Scientist: How does a binder grip a helical surface where exposed hydrophobic side chains lie among charged ones? The target is a bacterial four helix bundle protein, and the binder is an 89-residue minibinder.

The target sequence is: MTDLRTHRDLDVWKLSVDWVEAVYRCSVSWPSDERFGLISQVRRSAVSVAANIAEGAGRNGTGEFFHFLGVARGSLAEVETHLLIAARLGYLTTDNLQPLLADMERIGRMLSALSTRLKQRRHD

The starting binder is: DDEIEEFLEENEDEDLNEQAFKLFMAFAKLFEIIISNGKNSKGRKAIGEIIKLFFKLADKIDENDEKAEETAKEARKKLKDFYEEIKKQ

A model of the two together, with the target as the first chain:
Amino acid sequence: MTDLRTHRDLDVWKLSVDWVEAVYRCSVSWPSDERFGLISQVRRSAVSVAANIAEGAGRNGTGEFFHFLGVARGSLAEVETHLLIAARLGYLTTDNLQPLLADMERIGRMLSALSTRLKQRRHD
Amino acid sequence: DDEIEEFLEENEDEDLNEQAFKLFMAFAKLFEIIISNGKNSKGRKAIGEIIKLFFKLADKIDENDEKAEETAKEARKKLKDFYEEIKKQ
Repeated sequence: MTDLRTHRDLDVWKLSVDWVEAVYRCSVSWPSDERFGLISQVRRSAVSVAANIAEGAGRNGTGEFFHFLGVARGSLAEVETHLLIAARLGYLTTDNLQPLLADMERIGRMLSALSTRLKQRRHD
Repeated sequence: DDEIEEFLEENEDEDLNEQAFKLFMAFAKLFEIIISNGKNSKGRKAIGEIIKLFFKLADKIDENDEKAEETAKEARKKLKDFYEEIKKQ
């Protein structure tokens, strides 16, 4: 990975970590009956986004990095589902949901941009 | 650096979800250091091992397994060892 790509990896990483914190904090007030259900599931999926970015960035191969970014995008979709369910059940207000979704959209765009650059490198 | 030590500080009164979160934040700070350096092959291997422990801990918490505390202690030890290794460099 080049210095430019390393800085961009860190940008998406830092955003994803801040977002994981936001997901954790928003779920603190959810009913305790969900501790082993929706709370555990949303936090696990959020951590999976950041963890797969880190795992990919820690590997030396562009193909491996590309793969882990794909897994991270899948985990984003899982978190979106969990947050929408939580909102539907009344655990999460629309005012609190929208900023989380906005951050996820930004992370998703950054992951897609990085994946595209990695794909171009493989052909160059 | 003081932030990493704060996240790694053991607090027996905290529930396991808060402990796991703090351990993840310590890992995140250490990961930034490793990626910025670019040459720490030991650090890169440790990344994978620590990530495995986080998923194991998440499983134990989700299952309400009494060994979740043991797994949290294992993860903390791995992170402390990792932190000390980085400080030597």

Colleague: It has to cover nonpolar surface without leaving charges cut off from water or partners. All structures and binding changes here are computed by a model, not measured in the lab. Each round edits the parent, meaning the best binder so far, and is ranked against it.

Scientist: What does F31W do, in the binder's second helix?

Colleague: It is predicted to be tolerated, with binding about level, so the parent stays. Either ring rests against target W13 and A54, and the larger one finds no new partner.

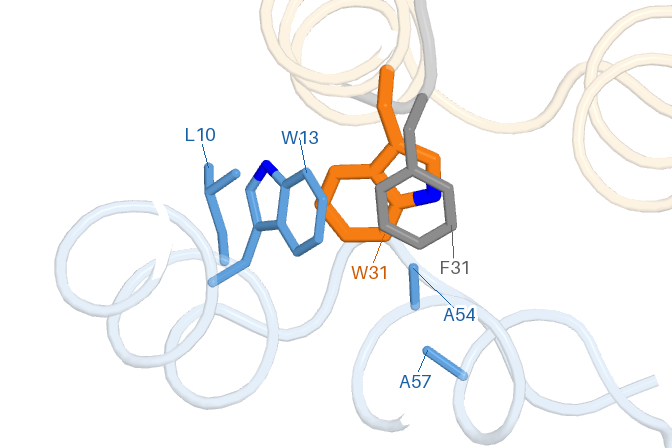
F31W beside target L10, W13, A54 and A57, with the old side chain gray, the new one orange and target residues blue. Dashes in these pictures mark polar contacts in a single prediction; the text follows the consensus of the predictions, so the two can differ.

Scientist: And R44L, in the binder's third helix?

Colleague: Computed binding goes down, and the edit is dropped. The arginine hydrogen bonds to the backbone of target A57, which a leucine side chain cannot do. That may be the cause, though the variant has no reliable placement.

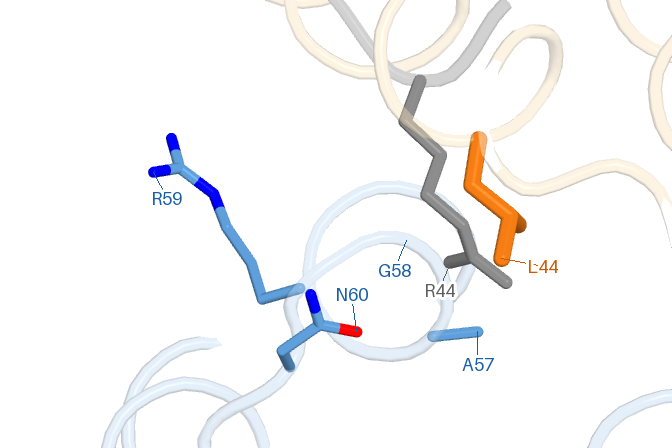
R44L near target A57, G58, R59 and N60.

Scientist: What about F31L?

Colleague: It is predicted to be damaging, so F31 stays. The pose is uncertain, but since tryptophan is tolerated, the patch at target W13 and A54 seems to prefer a broad aromatic face.

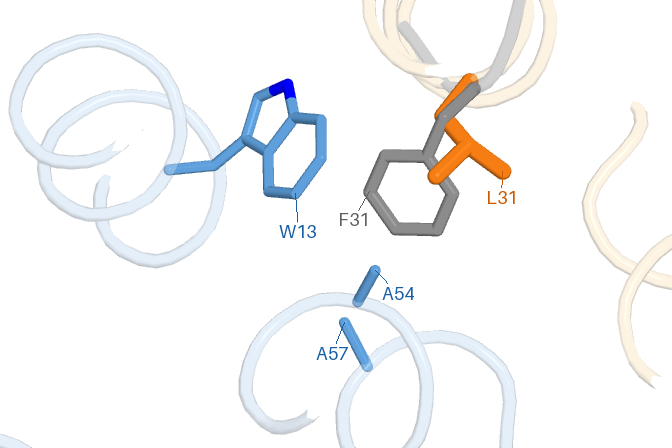
F31L laid onto the parent's pose, with target W13, A54 and A57.

Scientist: How do N17Q and A28Y fare together in the second helix?

Colleague: Computed binding falls, and neither is kept. In the parent, N17 only grazes target Y24, R35 and R43, while A28 sits against target W13 and V17. Tyrosine might crowd that spot, but this round neither separates the edits nor gives a dependable structure.

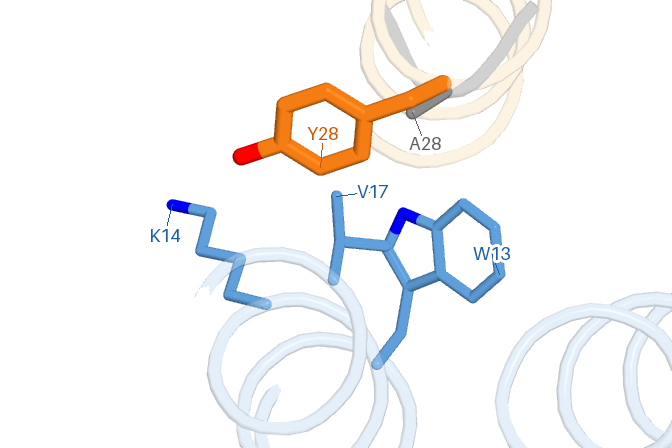
A28Y with target W13, K14 and V17.

Scientist: What happens with F24I, on the same helix?

Colleague: The edit is predicted to be damaging and is discarded. Binder F24 reaches target V17, V47 and A50, spanning two helices. A shorter, branched isoleucine probably bridges them poorly, although its placement is unresolved.

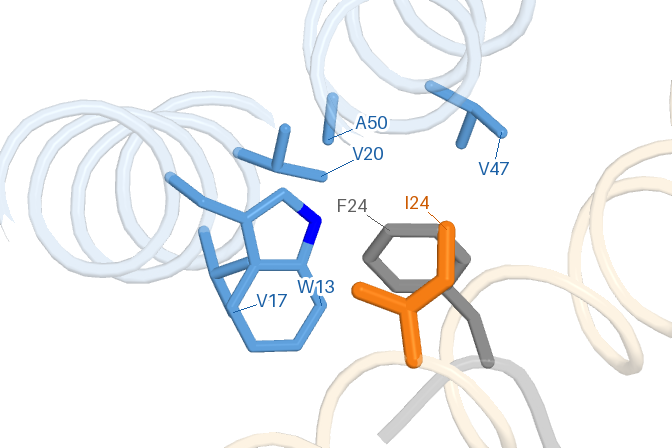
F24I among target W13, V17, V20, V47 and A50.

Scientist: Suppose F21Y comes with F55K and D62V in the third helix?

Colleague: Computed binding goes up, making this the parent. Y21 keeps the ring's contacts with target E21 and Y24 and adds a hydrogen bond to E21. K55 trades packing against target S48 for a hydrogen bond to N52 and a salt bridge with E55. V62 replaces a hydrogen bond to target S40 with packing against S40, Q41 and R44. Binder N17 also settles against target R43. No single edit can be credited.

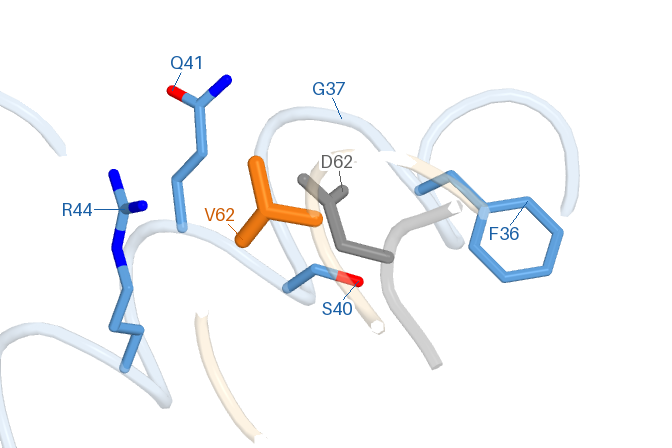
D62V with target F36, G37, S40, Q41 and R44.

Scientist: What about I35L in the second helix with D59S in the third?

Colleague: The pair is predicted to be damaging, so the parent stands. L35 meets target L10, where I35 only brushes L4. However, S59 gives up the salt bridge with target R44, and binder N17 loses its packing against target R43. The lost charge pair is a plausible cause, though it isn't isolated.

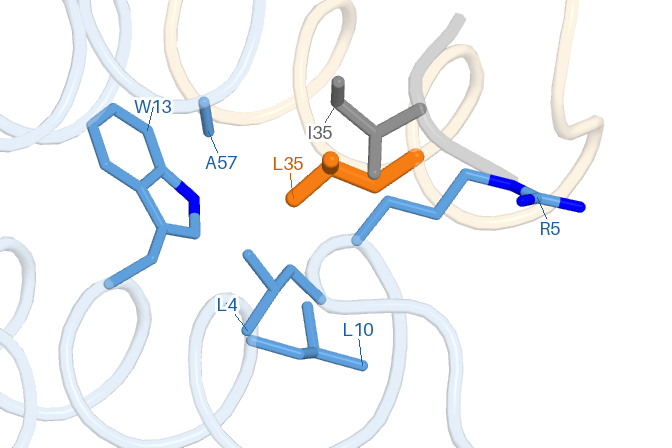
I35L near target L4, R5, L10, W13 and A57.

Scientist: And Y21F, restoring the phenylalanine?

Colleague: That is predicted to be advantageous, and it carries forward. The ring still lies against target E21 and Y24, while the hydrogen bond to E21 goes, as does binder N17's packing against target R43. The contacts don't explain the gain, though perhaps the hydroxyl costs more to strip of water than its bond repays. This suggests the earlier gain comes from K55, V62 or both.

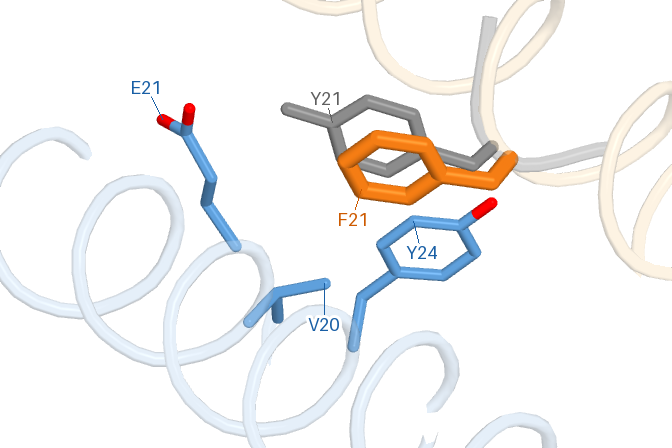
Y21F beside target V20, E21 and Y24.

Scientist: What do F27L, in the second helix, and R44V do together?

Colleague: Computed binding drops sharply, and both are rejected. L27 loses the ring's hold on target W13 and A54. V44 still touches target G58 but lacks the hydrogen bond to the A57 backbone. Elsewhere, binder E32 loses a hydrogen bond to target W13, and binder K52 approaches the similarly charged target R59. A new contact between binder F54 and target V47 apparently cannot compensate.

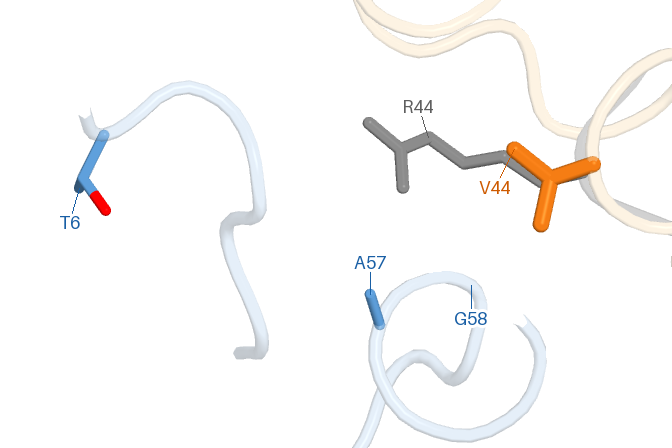
R44V with target T6, A57 and G58.

Scientist: How about F21I and F31I, plus A58I in the third helix?

Colleague: They are predicted to be severely damaging, leaving the parent unchanged. They remove the rings facing target E21 and Y24 and target W13 and A54, and enlarge the alanine beside target R44. Lost aromatic packing would fit the F31L result, but without a trustworthy pose or separate edits, the blame stays shared.

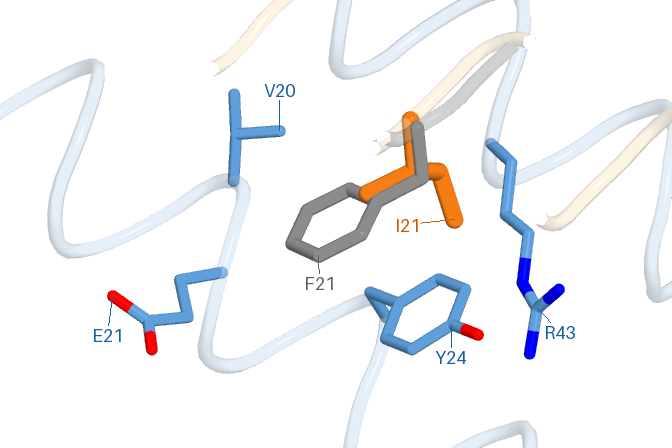
F21I laid onto the parent's pose, with target V20, E21, Y24 and R43.

Scientist: What does N17Q do alone?

Colleague: Computed binding rises, and Q17 joins the parent. Where asparagine only skims the surface, glutamine hydrogen bonds to target R43 and the R35 backbone, and lies against S40. Its extra methylene seems to supply the reach. That casts suspicion on A28Y in the earlier pairing, although the parent differs.

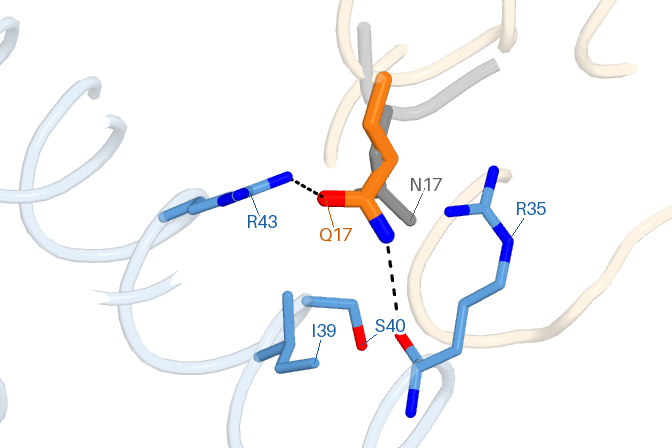
N17Q with target R35, I39, S40 and R43.

Scientist: And V62E?

Colleague: It is predicted to be damaging, so valine stays. Glutamate keeps contact with target S40 and forms a salt bridge with R44, but loses valine's packing against Q41 and R44. Binder F31 gains target A57, yet Q17 loses its packing against target S40, and K55 its hydrogen bond to target N52. The new charge pair seems worth less than what it displaces.

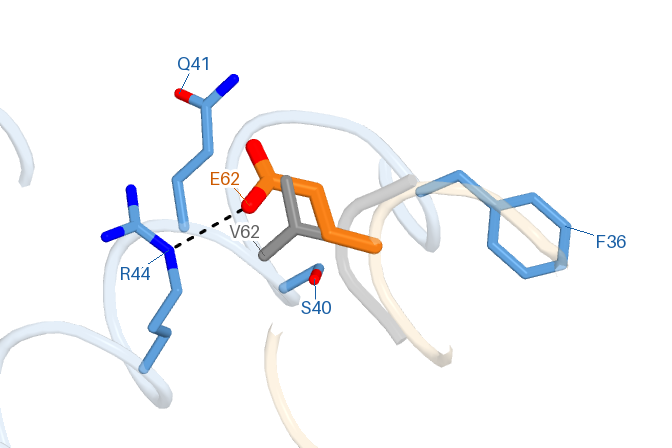
V62E beside target F36, S40, Q41 and R44.

Scientist: What about reversing a second-helix charge with E32K?

Colleague: Computed binding goes down steeply, and E32 is retained. The glutamate lies against target W13, whereas lysine finds no stable partner. Repulsion from nearby target K14 is a reasonable guess.

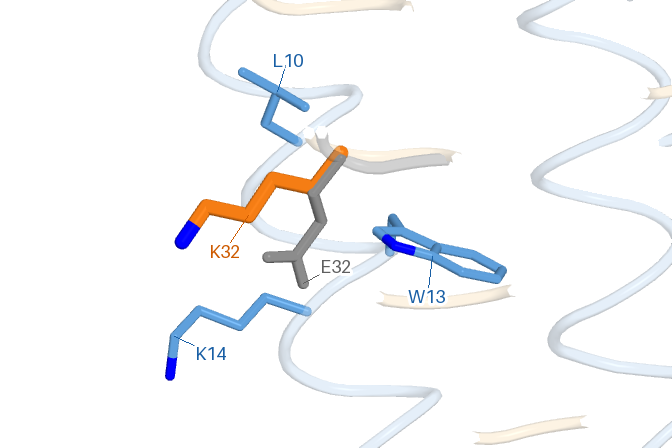
E32K near target L10, W13 and K14.

Scientist: How do F54L and A58L fare in the third helix?

Colleague: Together they are predicted to be advantageous, and both carry forward. L58 keeps alanine's contact with target R44 and extends to V47, while neither residue at binder position 54 steadily touches the target. Better filling at 58 may explain it, but F54L could contribute indirectly. Meanwhile, binder Q17 loses its contacts with target R35 and S40.

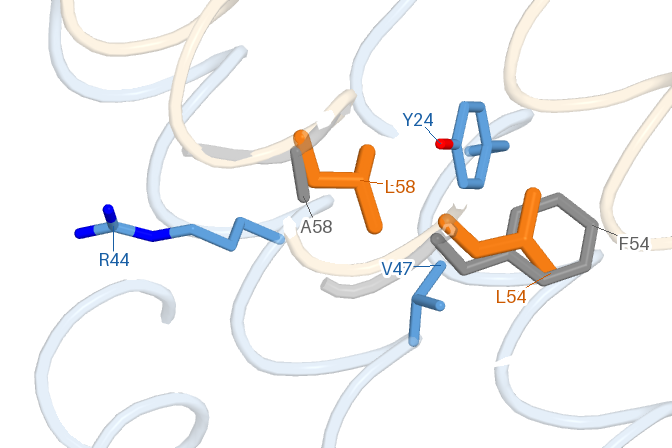
A58L and F54L with target Y24, R44 and V47.

Scientist: What follows from M25N and I35D in the second helix?

Colleague: Computed binding falls a long way, and the parent stands. M25 and I35 cover target V17 and A57, respectively. The variant sits differently, with N25 hydrogen bonding to target E55 and D35 to target S40. Those bonds belong to another pose, which suggests that losing nonpolar contacts unsettles the original one.

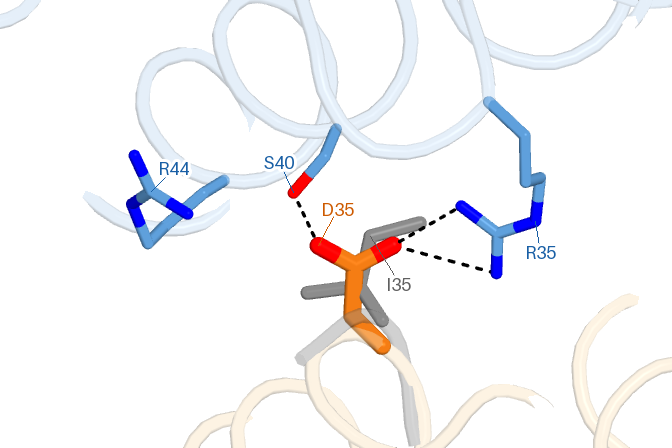
I35D with the old binder laid onto the new pose, near target R35, S40 and R44.

Scientist: And G43N, R44K and L58Y, all in the third helix?

Colleague: Computed binding goes up, and all three are kept. Y58 retains target R44 and V47, adds packing against Y24 and R43, and hydrogen bonds to Y24. K44 loses the bond to the target A57 backbone and lies against R59 despite their like charges. Position 43 makes no lasting contact either way. Binder Q17 regains target R35 and S40, and target W13 now hydrogen bonds to the backbone of binder A28, losing its contacts with E32. Y58 looks the likeliest contributor, but nothing isolates it.

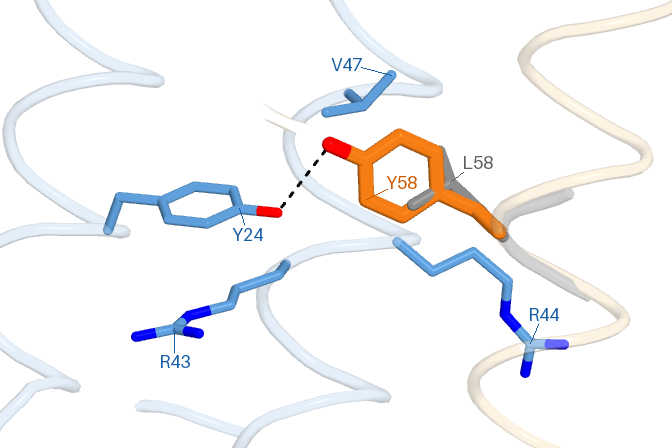
L58Y among target Y24, R43, R44 and V47.

Scientist: Which design ranks highest overall?

Colleague: That one, with a confidently modelled interface and predicted binding far above the start. It carries N17Q, G43N, R44K, F54L, F55K, A58Y and D62V.

Its sequence is: DDEIEEFLEENEDEDLQEQAFKLFMAFAKLFEIIISNGKNSKNKKAIGEIIKLLKKLYDKIVENDEKAEETAKEARKKLKDFYEEIKKQ

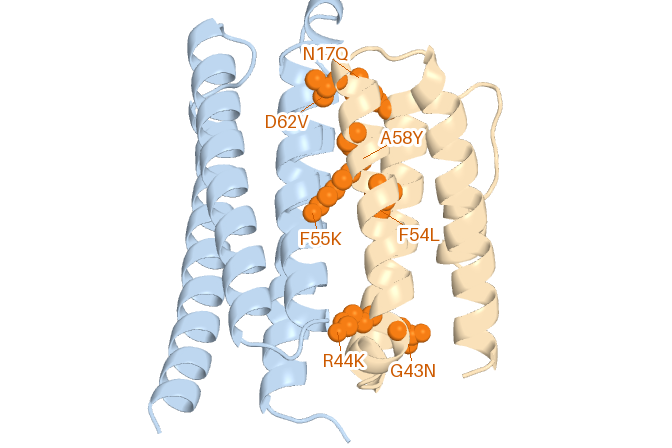
The whole final complex, with the target pale blue, the binder pale orange and side chains that differ from the start as orange spheres.

Scientist: So what does this target want from a binder?

Colleague: The predictions favor an aromatic face on the binder's second helix: F21 against target E21 and Y24, F24 across V17, V20, V47 and A50, and F27 and F31 over W13 and A54. Tryptophan is tolerated at 31. Nonpolar M25 and I35 and a small A28 complete that face.

Around it, they favor binder Q17 reaching target R35 and R43, Y58 meeting target Y24, and nonpolar V62 against target S40, Q41 and R44. Charges pair binder E32, K55 and D59 with target K14, E55 and R44, respectively. Several of these preferences rest on grouped edits.

They disfavor swapping the central rings for aliphatic side chains, lysine at 32, glutamate at 62 and leucine at binder 44. Bulk at 28 and polar residues at 25 and 35 are probably best avoided too. An added hydrogen bond or salt bridge does not by itself raise computed binding, so weigh it against the packing and hydration it replaces.